A nanobody against a transposase helix-turn-helix domain

The target is the transposase putative helix-turn-helix domain-containing protein of an Acidobacteriota bacterium: MSKIRRTYKYRLWPNRKQREVLFSTLEVCRQLYNDALKERREAWKLCRTCVSFSMQSAQLPACKAADPALGKVYSQVLQDVLHRVDKTYQAFFRRGR

The starting nanobody, numbered sequentially along its chain, is: QVQLQESGGGLVQAGGSLRLSCAASGTILRDVGSGWYRQAPGKEREFVATILYLGLTLYADSVKGRFTISRDNAKNTVYLQMNSLKPEDTAVYYCAVLAPIPGNPGEDRLYWGQGTQVTVSS

This is the structural model for those sequences.
């Protein structure tokens, strides 16, 4: 018990395999972000409907089943992406454009 | 040039089913929002269903629970499965996509098909 002065270490220097997983995950998240933002614009243009975070989050299981790249990323990470989309869209809406 | 070809319309008795298809060329349906609209004689064209970029589906209240929109990206085709049809569903059904204007990629417009007649008899 008293030997627990050692803090667990983050891997400050990920190995080659960890770097590959990290970059592919970031690319998947970037793609989802752009796609979700586009989806909100389309909903308004096609049927004057405001797509919410809840609506897009509810689609995630189906999206992950249809896209293996999304399926490899934990759902909570993807939900955080959709939450960022919601914040960005609300900021755009507030500017009144 | 964006072109949309609807098919699957026809005459059906109330309570019956039809499946509409819309084959697209000149655009990739995976990359654009698409949907179905309808126009009855003497009425304005109205929204029926849409399938959005990530696959989110939205429906008019009048068809919710009876109609299902889907998309087959490999065939570049969007479908409308219409169940429990009512005489009020009688209309010309139009496929539409929201795609960039050629030569002006910062703007989108709706591109329409020729329409397919759906007639529901009582």
């Amino acid at each position: 018990m008293s030997k627990i002065r050692r803090t667990y270490k983050y891997r400050l220097w990920p190995n080659r395999k960890q770097r590959e997983v990290l970059f592919s995950t970031l690319e998947v998240c970037r793609q989802l972000y752009n796609d979700a933002l586009k989806e909100r614009r389309e909903a308004w243009k096609l049927c004057r409907t405001c797509v919410s975070f809840s609506m897009q989050s509810a689609q995630l299981p189906a999206c992950k089943a249809a896209d293996p790249a999304l399926g490899k990323v934990y759902s909570q990470v993807l939900q955080d992406v959709l939450h960022r989309v919601d914040k960005t869209y609300q900021a755009f809406f507030r500017r009144g454009r | 040039q964006v072109q949309l070809q609807e098919s699957g319309g026809g005459l059906v008795q109330a309570g019956g089913s039809l499946r509409l298809s819309c084959a697209a060329s000149g655009t990739i349906l995976r990359d654009v929002g698409s949907g179905w609209y309808r126009q009855a004689p003497g009425k304005e064209r109205e929204f029926v269903a849409t399938i959005l970029y990530l696959g989110l589906t939205l429906y008019a209240d009048s068809v919710k629970g009876r109609f299902t929109i889907s998309r087959d990206n490999a065939k570049n085709t969007v479908y409308l499965q219409m169940n429990s049809l009512k005489p009020e569903d009688t209309a010309v059904y139009y496929c539409a996509v929201l795609a960039p204007i050629p030569g002006n990629p910062g703007e989108d417009r709706l591109y329409w098909g020729q329409g397919t007649q759906v007639t529901v008899s009582s």

Nothing here is measured experimentally; all structures and binding effects are computational predictions.

The first round makes the substitutions L52A and D108E in the nanobody, and the variant is predicted to bind worse than the starting design, which serves as the reference. L52, in CDR2, lies against the target's helical residues E39, E42 and A43, whereas D108, in CDR3, only grazes target K45. The variant cannot be placed reliably, but the loss of leucine's nonpolar bulk is the likelier cause.

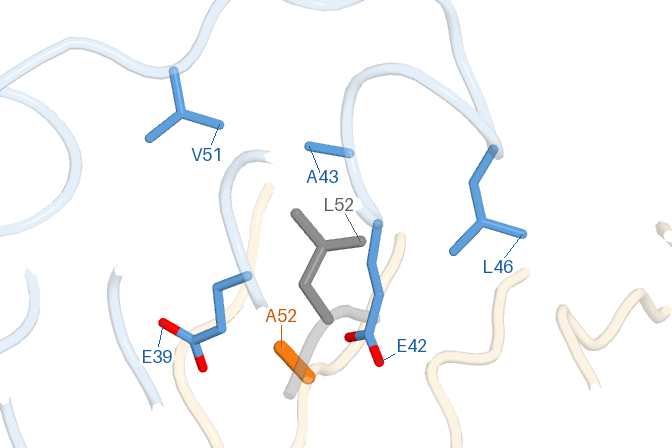
L52A beside target E39, E42 and A43, with the old side chain gray, the new one orange and target residues blue. Here and below, any dashes link polar atoms that lie close in one sampled model; some don't hold up in repeat predictions, and the text doesn't count them.

With L58F and P100L, predicted binding is essentially unchanged. At CDR2 position 58, phenylalanine keeps leucine's contacts with target C47 and T49 and also reaches V51 and M55. Neither residue at CDR3 position 100 touches the target consistently. The ring fits without evident benefit, and the reference stays.

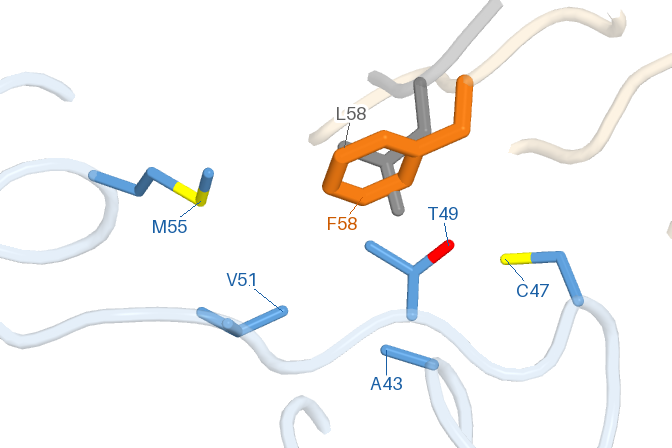
L58F among target C47, T49, V51 and M55.

Combining L52E, L54I, L56R and D108E makes the modelled interaction much weaker. In the reference, all three CDR2 leucines pack against target E39, and L54 and L56 also form backbone hydrogen bonds to it. No dependable pose emerges, though a glutamate at 52 would plausibly be repelled by target E39 and E42.

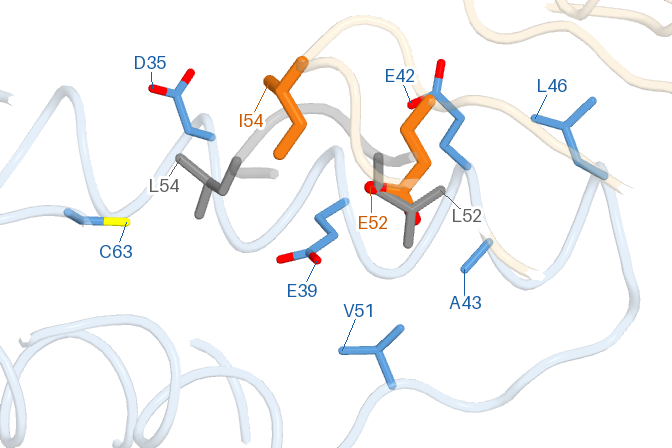
L52E and L54I near target D35, E39, E42 and A43.

The pair S34V and L54Y ranks lower. S34, in CDR1, only brushes target L46, while L54 sits against target D35, A36 and E39. Tyrosine may be too large for that spot, but the variant's placement is too uncertain to tell.

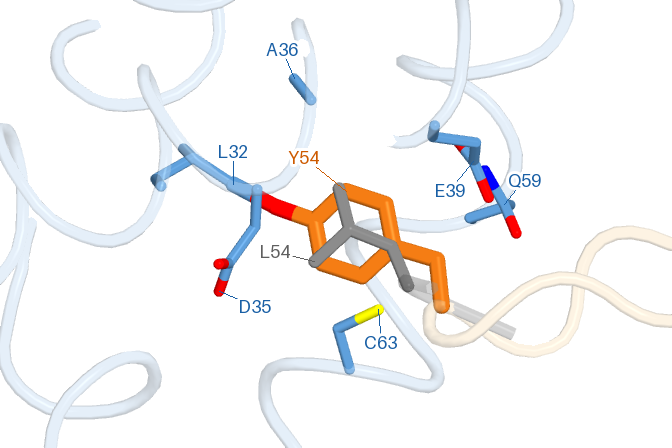
L54Y near target L32, D35, A36 and E39.

Together, G33Q, L52M, L54E and L98Y are predicted to impair binding greatly. G33, in CDR1, makes a backbone hydrogen bond to target E42, and L98, in CDR3, rests on target E42, K45 and L46. Putting a carboxylate at 54, beside target D35 and E39, is one possible cause among several, and no reliable pose is available to separate them.

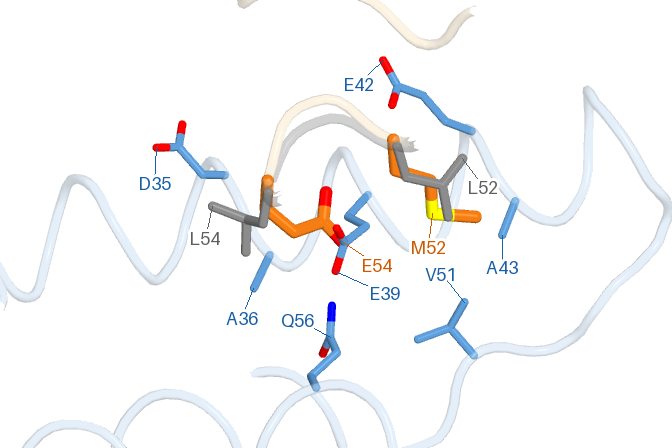
L54E and L52M near target D35, E39, E42 and A43, with the variant laid onto the earlier design's pose.

With G33A and Y53I, the modelled interaction gets much stronger. A33 keeps the backbone hydrogen bond to target E42 and now packs against that residue too. In CDR2, I53 retains tyrosine's contacts with target D35 and K38 and its backbone bond to E42, while its packing shifts from E39 to E42. Compact nonpolar groups seem to suit the hydrocarbon stem of this glutamate, although the credit cannot be divided between them. This variant becomes the reference.

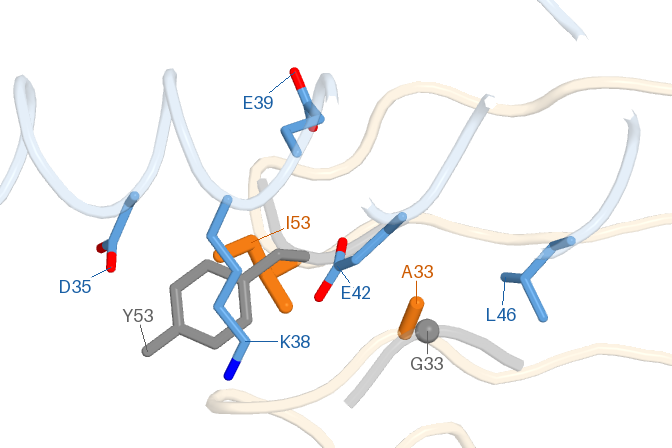
Y53I and G33A around target D35, K38, E39 and E42.

After L52N and L56T, predicted binding is sharply reduced. L52 covers target E39, E42 and A43, and L56 spans target E39, V51, M55 and Q59. The variant has no trustworthy pose; presumably the smaller, polar side chains cover these surfaces poorly.

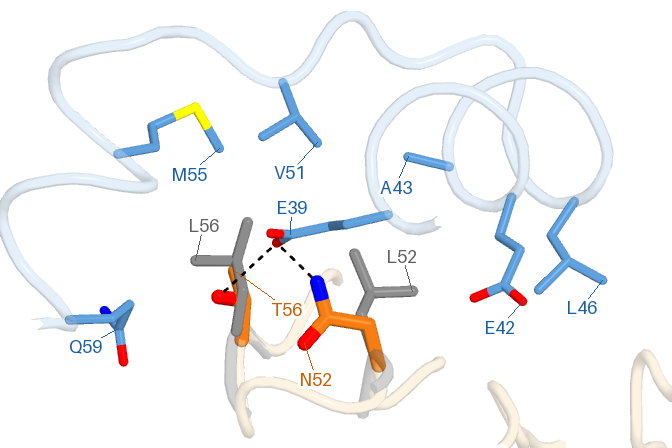
L52N and L56T near target E39, A43, V51 and M55.

A variant carrying I53F and D108E is predicted to bind worse. F53 keeps its contacts with target D35 and K38 and its backbone bond to E42, but no longer packs on E42. Nearby, L56 gains backbone bonds to target E39 and Q59 while losing its packing on Q59. Position 108 stays marginal, so the likelier explanation is that phenylalanine, like the original tyrosine, fits E42 less well than isoleucine does.

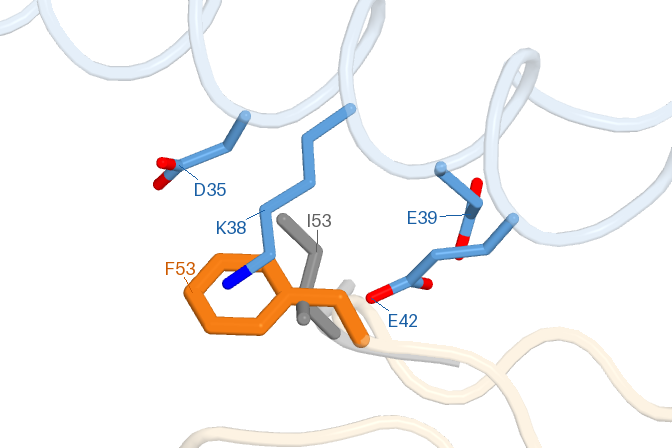
I53F beside target D35, K38, E39 and E42.

The substitutions L54Y and G55Q rank far lower. In the reference, L54 nestles against target L32, D35, A36 and E39, and G55 lightly touches target E39 and Q59. Tyrosine at 54 again comes with an unreliable pose. The ring may crowd the helix, or the loop may need glycine's backbone freedom at 55.

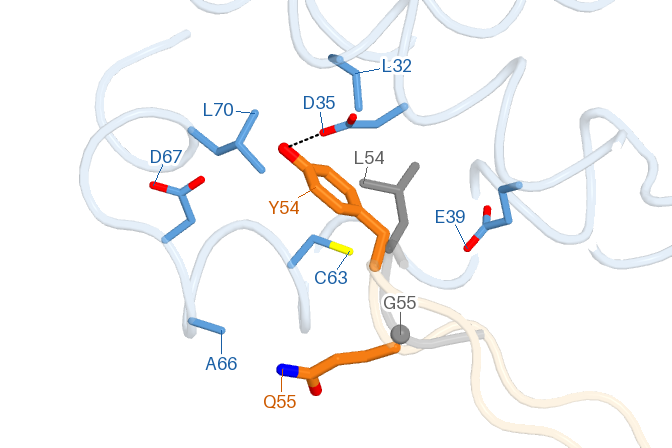
L54Y and G55Q near target L32, D35 and E39.

The set R30S, L52A, G106S and D108E is predicted to bind much worse. A52 still touches target E39 but loses E42 and A43, while positions 30 in CDR1 and 106 in CDR3 make no lasting contact before or after. E108 forms salt bridges with target R41 and K45, yet also approaches the like-charged E42. The new ion pairs apparently cannot offset that repulsion and the lost packing.

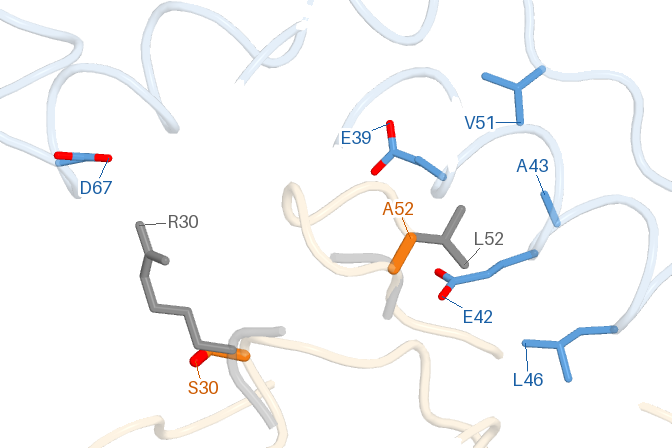
L52A and R30S, with target E39, E42, A43 and D67.

Introducing D108P and L110G in CDR3 greatly weakens the modelled interaction. P108 gains a backbone hydrogen bond to target K45, G110 loses leucine's light touch on target L46, and I53 adds packing on target E39. These contacts do not explain so large a drop; altered loop shape or flexibility may.

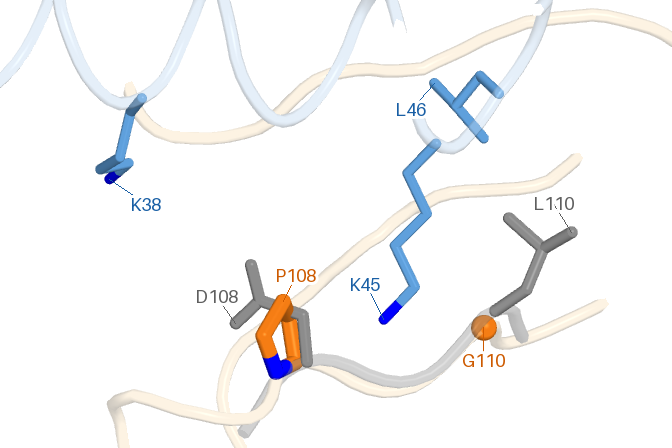
D108P and L110G near target K38, K45 and L46.

With D31H, I53V, L58F and L98F, predicted binding is improved. H31, in CDR1, preserves the backbone bond to target K38 and removes a negative charge facing an acid-rich helix. V53 keeps isoleucine's contacts and adds target E39. F58 trades target A43 for M55, and F98 stays on target K45 and L46 but leaves E42. G55 and L56 gain backbone bonds to target E39, while framework Y37 loses its bond to the backbone of target L46. A closer seating of CDR2 may explain the gain, though no substitution is isolated. All four pass into the new reference.

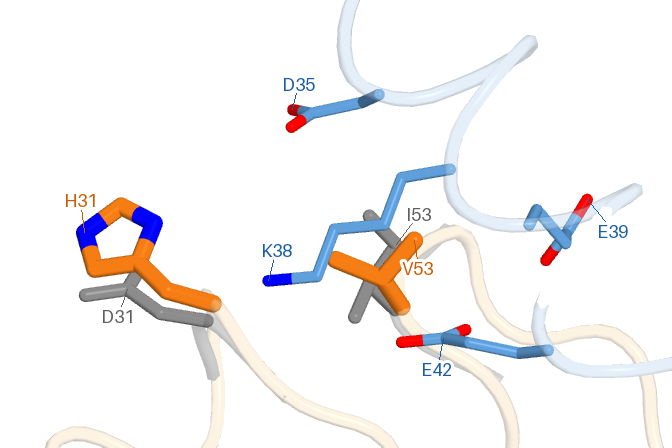
I53V and D31H beside target D35, K38, E39 and E42.

The combination R30S, L52D, L56P and L110F ranks far lower. In this reference, R30 forms a salt bridge with target D35, and L110 packs on target L46. The variant cannot be positioned with confidence, but its chemistry suggests reasons: serine cannot form the salt bridge, aspartate brings negative charge toward target E39 and E42, and proline has no backbone NH to offer E39.

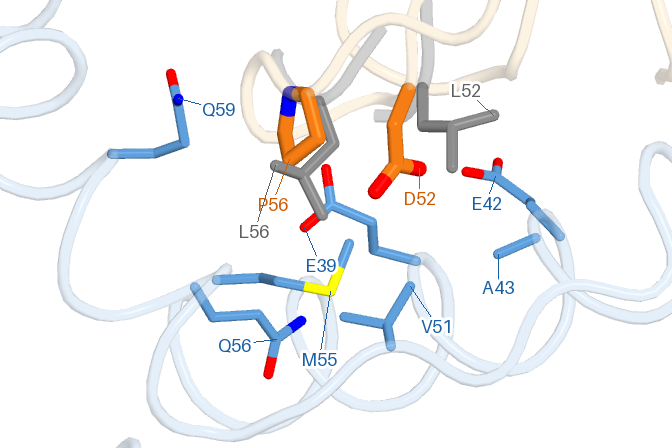
L56P and L52D near target E39, E42, V51 and M55, with the variant laid onto the earlier design's pose.

Making V32I, A33L, V53I and G55D is predicted to impair binding severely. V32 only skims target K38 and E42, and isoleucine at 53 has already served well. Although no credible pose results, suspicion therefore falls on L33, which may crowd target E42, and D55, which puts an acid where glycine bonds to target E39.

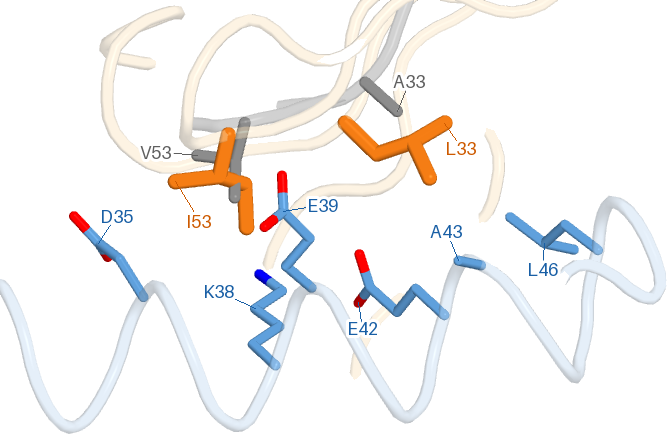
V53I and A33L near target K38, E39 and E42.

With R30N and L52I, the modelled interaction gets much weaker. N30 loses the salt bridge to target D35, and I52 keeps target E39 and E42 but loses A43. V53 gives up its bond and packing to E42, and the backbone bond of G55 moves from E39 to target Q59. New packing by F58 on A43 and F98 on E42 seemingly does not compensate. Isoleucine, branching closer to the backbone, may unseat the loop, though the lost salt bridge could matter too.

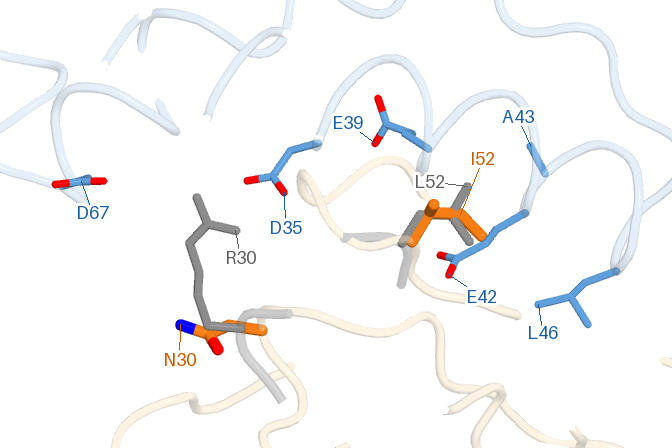
L52I and R30N, with target D35, E39, E42 and A43.

The variant with L54F and F98L is predicted to bind far worse. L98 touches target K45 and L46 just as phenylalanine does. F54 keeps target L32 and E39 but leaves D35 and A36 for Q56, Q59, C63 and L82, while L52 loses its packing on E42 and V53 its packing on E39. The ring appears to find a different niche at the expense of its neighbours' fit.

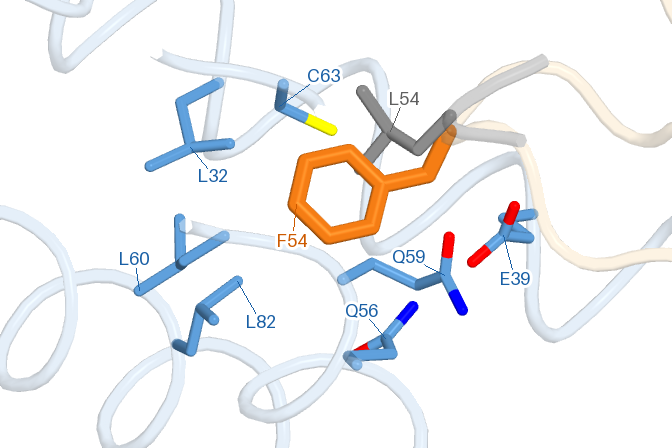
L54F among target L32, E39, Q56, Q59, C63 and L82.

The best design overall carries D31H, G33A, Y53V, L58F and L98F. It has a confidently modelled interface and is predicted to bind far better than the starting nanobody.

Its sequence is: QVQLQESGGGLVQAGGSLRLSCAASGTILRHVASGWYRQAPGKEREFVATILVLGLTFYADSVKGRFTISRDNAKNTVYLQMNSLKPEDTAVYYCAVFAPIPGNPGEDRLYWGQGTQVTVSS

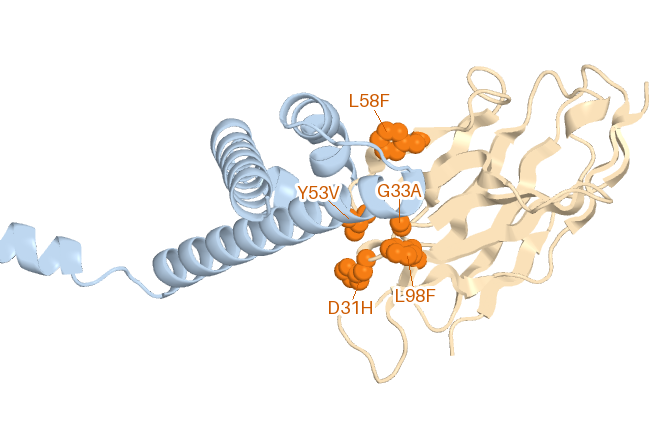
The final complex, with the target pale blue, the nanobody pale orange and side chains that differ from the start as orange spheres.

On this target, the predictions favor a nonpolar CDR2 laid along the helix bearing D35, K38, E39 and E42, with backbone hydrogen bonds from binder positions 31, 33 and 53 to 56 engaging K38, E39 and E42. They favor leucine at binder positions 52, 54 and 56, alanine at 33, valine or isoleucine at 53, and glycine at 55. Around this core, the best design uses R30 to pair with target D35, F47 and F58 to cover target C47, and F98 and L110 to cover target L46; leucine is also tolerated at 58 and 98.

The predictions disfavor acids at 52, 54 and 55, large side chains at 33, aromatic rings at 53 and 54, and every replacement tried for the three CDR2 leucines, even isoleucine. Variants that alter D108 also rank lower. Since substitutions always come in groups, these preferences are inferences, but they suggest that preserving the seating of CDR2 matters more than adding contacts elsewhere.